Client: My target is the bacterial cell shape determination protein CcmA: MTKPERDTAEGAISLIAPGMKIVGDCETDGTIRIEGRIEGTIRAGKSVVVGRSGEVIGDVFTQDAVISGRVSGNITAESRLELQATCDIQGELRSRRVQLDEGARFNGQVHMEEAGGSRVIKPALRPSETSAAASNPESPPAGG

My starting nanobody is: EVQLVESGGGLVQAGGSLRLSCVASGIAVEDNIMAWYRQPPGNERDWVATIYGSIRVRADSVKGRFTVSRDNAKNTLYLQMNSLEPEDTATYYCWDRDNNIWGQGTLVTVSS

This is the structural model for those sequences.
Amino acid sequence: MTKPERDTAEGAISLIAPGMKIVGDCETDGTIRIEGRIEGTIRAGKSVVVGRSGEVIGDVFTQDAVISGRVSGNITAESRLELQATCDIQGELRSRRVQLDEGARFNGQVHMEEAGGSRVIKPALRPSETSAAASNPESPPAGG
Amino acid sequence: EVQLVESGGGLVQAGGSLRLSCVASGIAVEDNIMAWYRQPPGNERDWVATIYGSIRVRADSVKGRFTVSRDNAKNTLYLQMNSLEPEDTATYYCWDRDNNIWGQGTLVTVSS
Repeated sequence: MTKPERDTAEGAISLIAPGMKIVGDCETDGTIRIEGRIEGTIRAGKSVVVGRSGEVIGDVFTQDAVISGRVSGNITAESRLELQATCDIQGELRSRRVQLDEGARFNGQVHMEEAGGSRVIKPALRPSETSAAASNPESPPAGG
Repeated sequence: EVQLVESGGGLVQAGGSLRLSCVASGIAVEDNIMAWYRQPPGNERDWVATIYGSIRVRADSVKGRFTVSRDNAKNTLYLQMNSLEPEDTATYYCWDRDNNIWGQGTLVTVSS
């Protein structure tokens, strides 16, 4: 096991540092790590990582995504989407594989795609996590 | 104190249009991340659209038919719904994500 496990053949890594705010679309062939705020569409050829302090208001398109921060919008991760314990997501998710860690907060629909089609999965039923809690927002008001 | 009041719901024929309003007090809608959700009968709330700054995102299921907008002078969010279908029948809610405040909802019924 080597120390620099994060040095992969993923190409360039772009970092949006804490406190940075970008309004507009972001595109890269490689990986983007977000610890600041992006208001717009993100397209990454390899990976999108939204860190604990990161926030995205907009759509995300990538191969692999790891979400620890906040996202409001649609996330399409063609291969794999990992929702870590600290994430808070309002939107629709689309991926071939979805991993949900205990503690992750998600309010929306999951579309798990496979060769030849897609299926809609309600938040209360997760193929990879059987102990996922109630997926409705903690909605105190029935109308108010 | 933050309050959100939705209005504009009602009965409409399939193919029709309806504009929902959400009047806010206690916040400026242009400063907060605001969203529309809907709850079909017997189902959980589904995300419809989010608006913040110049950003407007919509669920794939309503793209091309619904538009979210804002009038800052009236401190009001709008949801313009066109080409309505019976599956759009739901109670529609306005949500202030930053304060986690929901409105009371407004019922939209789409008949064939």

How does it sit?

Consultant: It has no reliable predicted placement. All structures and outcomes here are computed, not measured. Numbering is sequential along each chain, without an antibody scheme, and edits always belong to the nanobody.

Client: Does isoleucine 55 to glutamate, with valine 57 to threonine, improve binding?

Consultant: Yes, predicted binding improves. CDR2 now settles into place: Glu55 rests against target Ile57, and Thr57 hydrogen-bonds to target Asp59 and Asn74. Threonine offers a hydroxyl within valine's shape, which plausibly suits those polar partners. This mutant becomes the current lead.

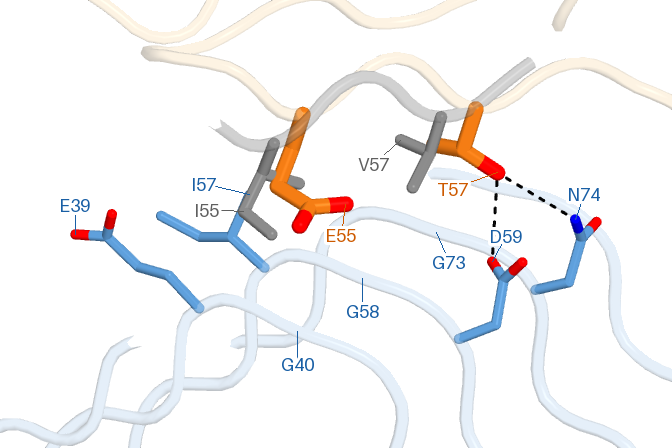
Isoleucine 55 to glutamate and valine 57 to threonine (old gray, new orange), near target Ile57, Asp59 and Asn74 (blue). Only one of the repeated predictions is pictured each time, with dashes for its possible hydrogen bonds; the text goes by what most predictions agree on, which may be fewer bonds.

Client: Is tyrosine 52 to proline, with asparagine 100 to serine, deleterious?

Consultant: Yes, severely, in the prediction. In the lead, CDR2's Tyr52 hydrogen-bonds to target Arg37 and lies against Arg37, Glu39 and Ile57, while CDR3's Asn100 has no lasting partner. The mutant cannot be placed reliably, perhaps because proline lacks the aromatic ring and hydroxyl.

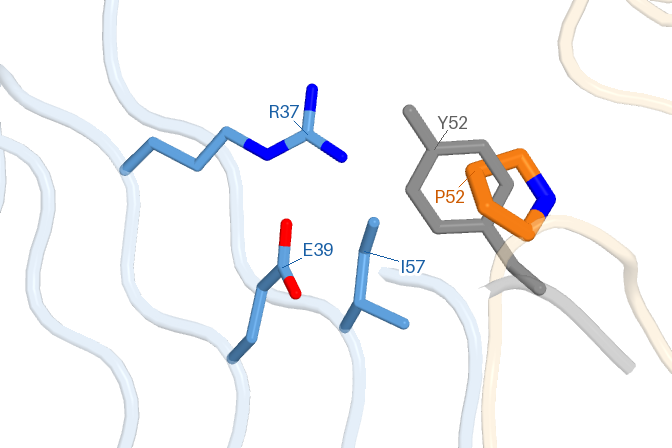
Tyrosine 52 to proline, near target Arg37, Glu39 and Ile57.

Client: Is binding better after arginine 58 to lysine and alanine 59 to isoleucine, or not?

Consultant: Not. It's predicted to be far worse. In CDR2, Arg58 bonds through its backbone to target Asn74, and Ala59 grazes target Glu92. The mutant has no dependable pose; isoleucine may be too bulky there.

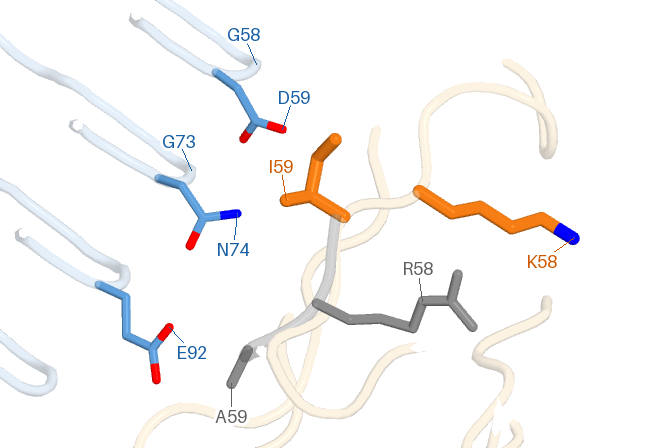
Arginine 58 to lysine and alanine 59 to isoleucine, overlaid on the lead's pose near target Asn74 and Glu92.

Client: Is binding enhanced by tyrosine 52 to aspartate with aspartate 98 to tyrosine?

Consultant: No, predicted binding is greatly diminished, with no convincing placement. CDR3's Asp98 only brushes target Arg70 in the lead. Asp52 gives up the ring and could repel target Glu39, though either edit may contribute.

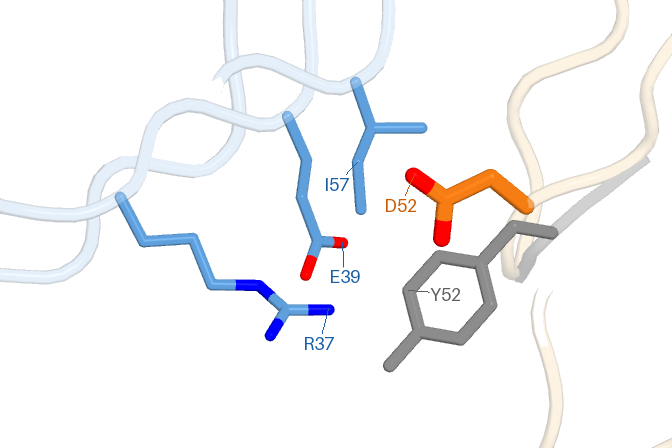
Tyrosine 52 to aspartate, overlaid on the lead's pose near target Arg37, Glu39 and Ile57.

Client: Should I expect isoleucine 33 to valine and threonine 57 to lysine to leave binding intact, or change it?

Consultant: Expect a large change for the worse, and no settled pose. Valine shortens the CDR1 side chain touching target Ile57, while lysine may be too long to reproduce threonine's bonds to target Asp59 and Asn74.

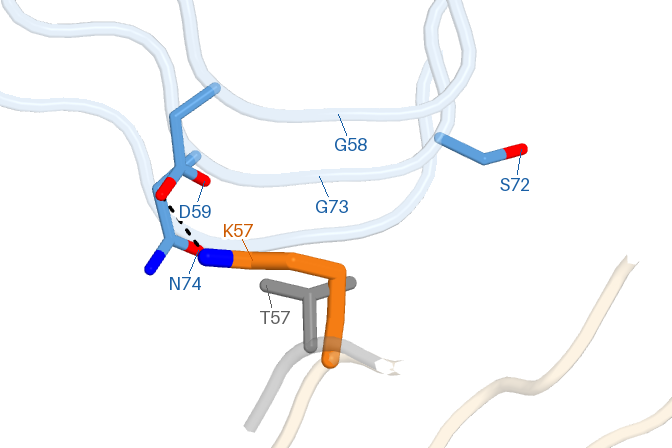
Threonine 57 to lysine, near target Asp59 and Asn74.

Client: Is binding preserved with tyrosine 52 to serine and asparagine 100 to valine?

Consultant: No, predicted binding falls sharply, and placement becomes uncertain. Asn100 has no stable contact to lose. Serine keeps a hydroxyl but probably cannot span target Arg37, Glu39 and Ile57 as tyrosine does.

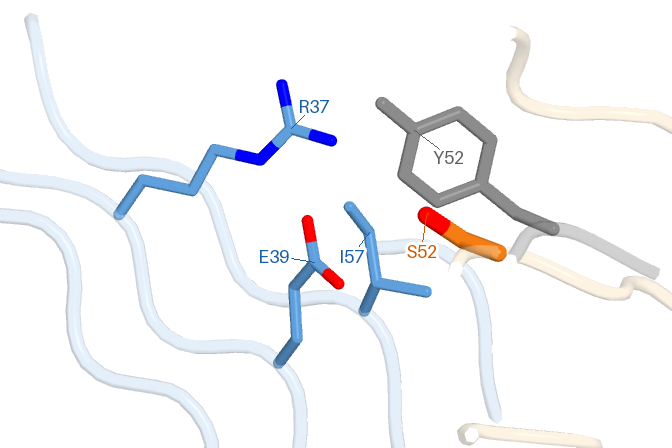
Tyrosine 52 to serine, near target Arg37, Glu39 and Ile57.

Client: Does glutamate 55 to valine, with asparagine 100 to tyrosine, improve binding?

Consultant: Yes, greatly, by prediction. Val55 touches target Glu39 as well as Ile57, and removing a negative charge near Glu39 may help. Tyr100 only skims target Ala133, but its contribution cannot be separated. The nanobody shifts, and its framework Asp46 leaves target Gln109. Both edits enter the current lead.

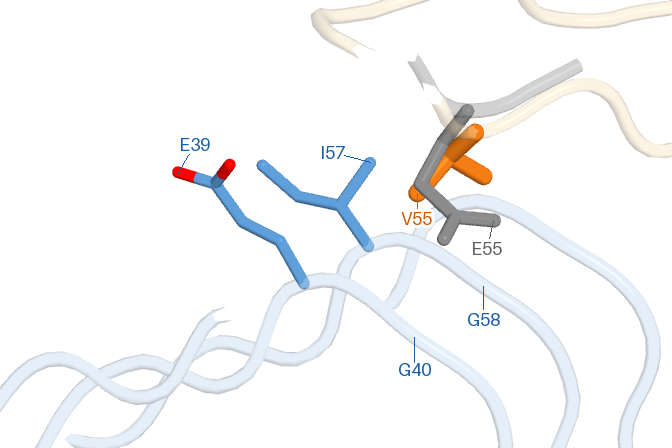
Glutamate 55 to valine, near target Glu39 and Ile57.

Client: Is threonine 50 to histidine, with valine 55 to threonine, deleterious?

Consultant: Yes, it's modelled as deleterious. CDR2's position 50 goes from grazing target Ser72 to pressing against Ser72 and Gln90, but Thr55 loses target Glu39. As the pose moves, binder Thr57 trades both hydrogen bonds for packing against target Gly58 and Asp59, possibly a poor exchange.

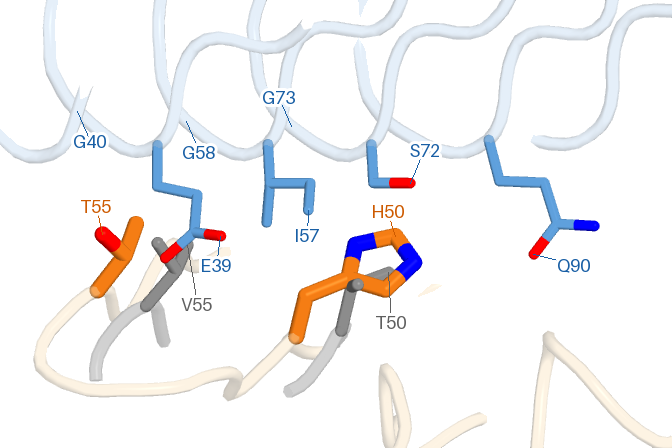
Threonine 50 to histidine and valine 55 to threonine, near target Glu39, Ile57, Ser72 and Gln90.

Client: Is binding better after arginine 97 to lysine and tyrosine 100 to asparagine, or not?

Consultant: Not. The prediction is much worse. CDR3's Arg97 forms a salt bridge and a backbone-directed hydrogen bond with target Asp88. In a shifted pose, Lys97 bonds to target Ser72 and Gln90 but misses Asp88, while staying near positive Arg70. Charge alone may be insufficient, although position 100 also loses its light contact.

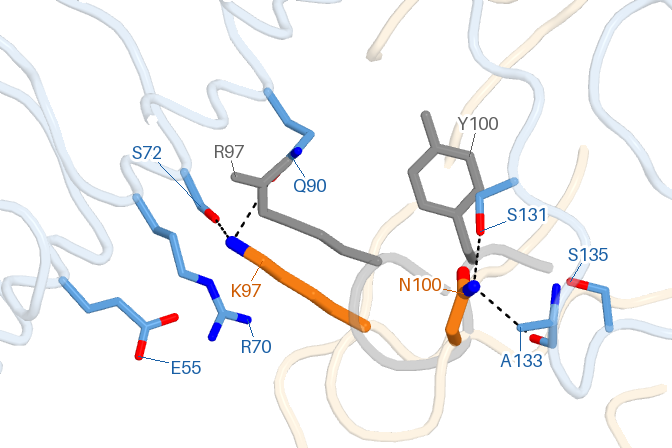
Arginine 97 to lysine and tyrosine 100 to asparagine, near target Arg70, Ser72, Gln90 and Ala133.

Client: Is binding enhanced by threonine 57 to phenylalanine with tyrosine 100 to leucine?

Consultant: No, computed binding is much diminished, with no trustworthy pose. Phenylalanine's bulky ring cannot supply threonine's hydrogen bonds to target Asp59 and Asn74. Replacing Tyr100, beside target Ala133, may also cost something.

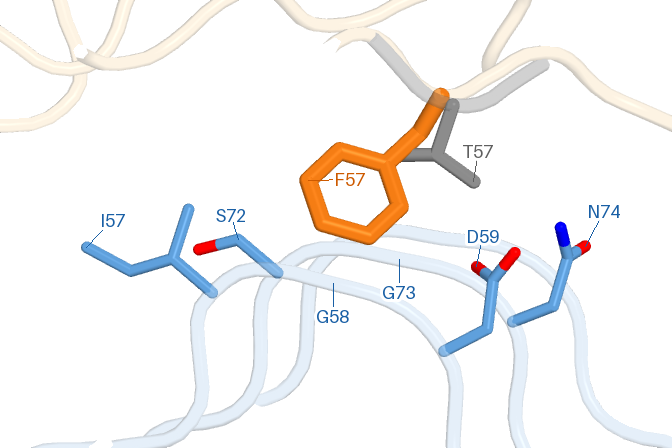
Threonine 57 to phenylalanine, overlaid on the lead's pose near target Asp59 and Asn74.

Client: Should I expect valine 55 to tryptophan and alanine 59 to serine to leave binding intact, or change it?

Consultant: Expect it to become far worse. Trp55 keeps target Ile57 but swaps Glu39 for Gly58, and Ser59 turns a glancing contact with target Glu92 into a hydrogen bond. Binder Tyr52 stops packing against target Arg37, perhaps because the large tryptophan displaces the loop.

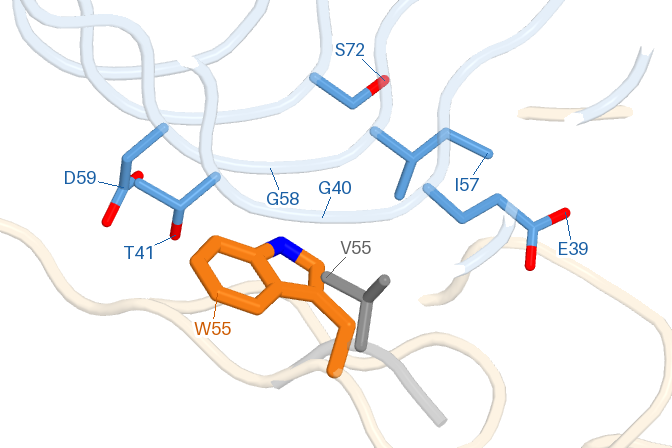
Valine 55 to tryptophan, near target Glu39, Ile57 and Gly58.

Client: Is binding preserved with isoleucine 33 to phenylalanine and arginine 97 to glutamine?

Consultant: No, predicted binding is heavily reduced, without a clear placement. Phenylalanine may crowd target Ile57 where isoleucine fits, and neutral glutamine cannot form the salt bridge to target Asp88.

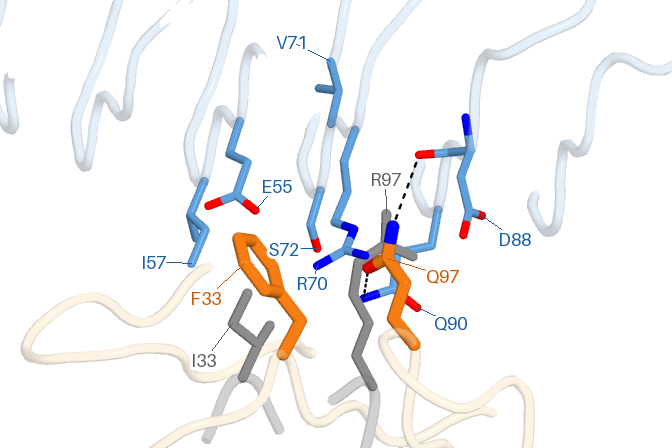
Isoleucine 33 to phenylalanine and arginine 97 to glutamine, near target Ile57, Arg70 and Asp88.

Client: Does arginine 97 to tyrosine, with tyrosine 100 to histidine, improve binding?

Consultant: No, it makes predicted binding worse. Tyr97 lies against target Arg70, Asp88 and Gln90 and hydrogen-bonds to Asp88, but the salt bridge disappears, and His100 loses target Ala133. The pose adjusts, adding hydrogen bonds from binder Thr50 and Trp95 to target Ser72 and Gln90 respectively, apparently without fully compensating.

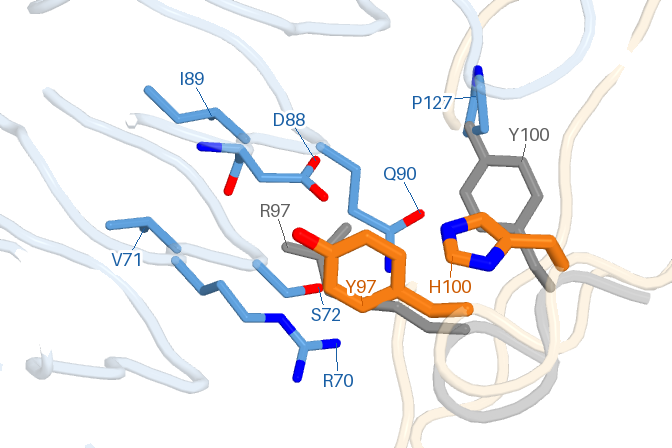
Arginine 97 to tyrosine and tyrosine 100 to histidine, near target Arg70, Asp88 and Gln90.

Client: Is aspartate 98 to leucine, with tyrosine 100 to asparagine, deleterious?

Consultant: Yes, it's predicted to be highly deleterious. In this lead, Asp98 forms a salt bridge with target Arg70, and Tyr100 brushes target Ala133. Neither replacement holds a partner. Asp98 may also offset repulsion between binder Arg97 and target Arg70.

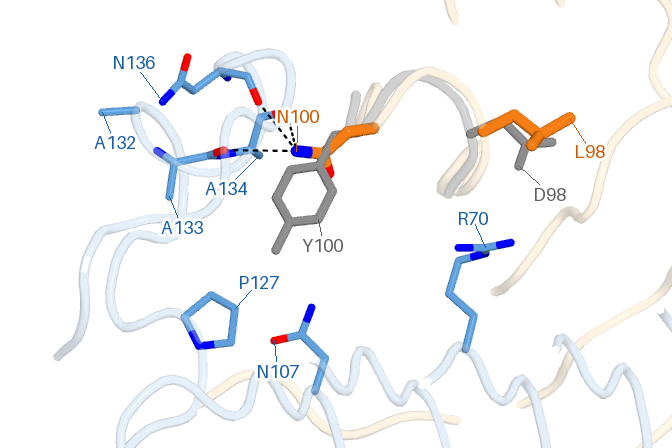
Aspartate 98 to leucine and tyrosine 100 to asparagine, near target Arg70 and Ala133.

Client: Is binding better after threonine 50 to serine and arginine 97 to alanine, or not?

Consultant: Not. It's predicted to be far worse, with no reliable pose. Thr50 only grazes target Ser72, whereas alanine removes Arg97's reach to target Ser72, Asp88 and Gln90, plausibly the larger loss.

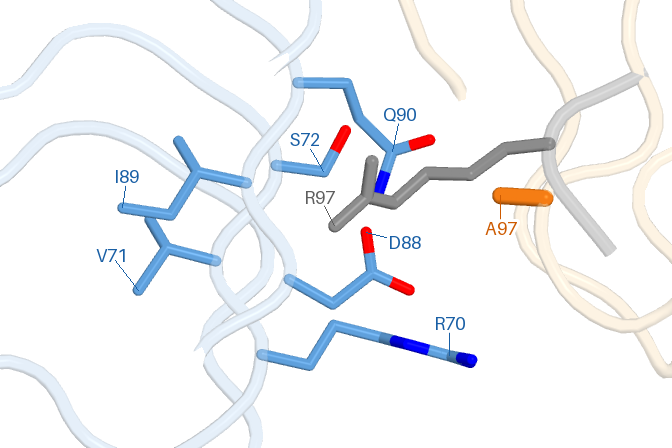
Arginine 97 to alanine, near target Ser72, Asp88 and Gln90.

Client: Is binding enhanced by arginine 58 to tyrosine with tryptophan 95 to threonine?

Consultant: Yes, enhanced, as modelled. Tyr58 retains the backbone bond to target Asn74, CDR3's Thr95 gives up tryptophan's contact with target Gln90, and the pose moves. These contacts don't explain the gain. This mutant becomes the current lead.

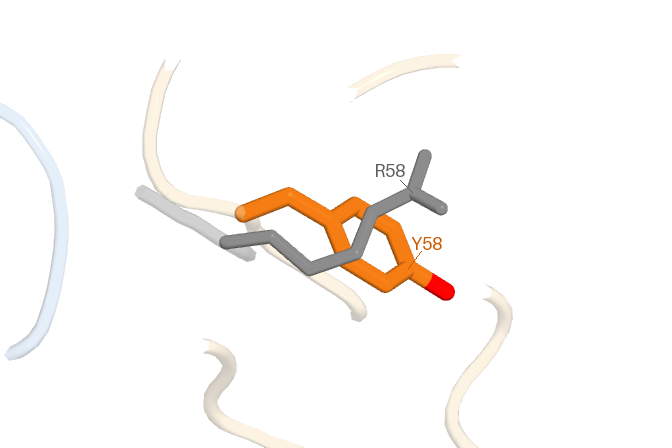
Arginine 58 to tyrosine, with no target residue close enough to draw.

Client: Which design comes out best?

Consultant: The overall best carries Val55, Thr57, Tyr58, Thr95 and Tyr100. It has a confidently modelled interface and far better predicted binding than the start: EVQLVESGGGLVQAGGSLRLSCVASGIAVEDNIMAWYRQPPGNERDWVATIYGSVRTYADSVKGRFTVSRDNAKNTLYLQMNSLEPEDTATYYCTDRDNYIWGQGTLVTVSS

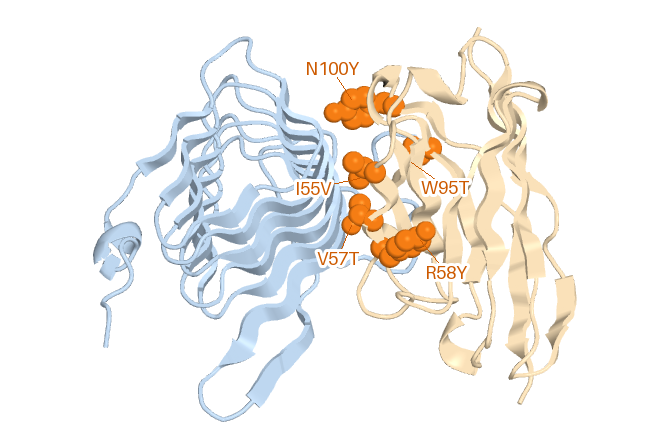
The final complex, target pale blue and binder pale orange, with side chains changed from the start as orange spheres.

Client: What does this target want from a binder?

Consultant: The predictions favor covering its strands. Around target Arg37, Glu39 and Ile57, that means the binder's aromatic Tyr52 with modest hydrophobic side chains, isoleucine at 33 and valine at 55. Small, polar Thr57 suits target Asp59 and Asn74. Binder Arg97 and Asp98 pair with target Asp88 and Arg70 respectively, and in the final design Tyr100 also hydrogen-bonds to Asp88. In the framework, Trp47 covers target Gly73, Asn74, Gly91 and Glu92, while binder Asp46 and Asp60 form salt bridges with target Lys122 and Arg94.

The predictions disfavor bulky replacements at binder positions 55 and 57, losing tyrosine at 52 or 100, and breaking either CDR3 salt bridge. Because every mutant pairs two edits, each single-position preference remains an inference.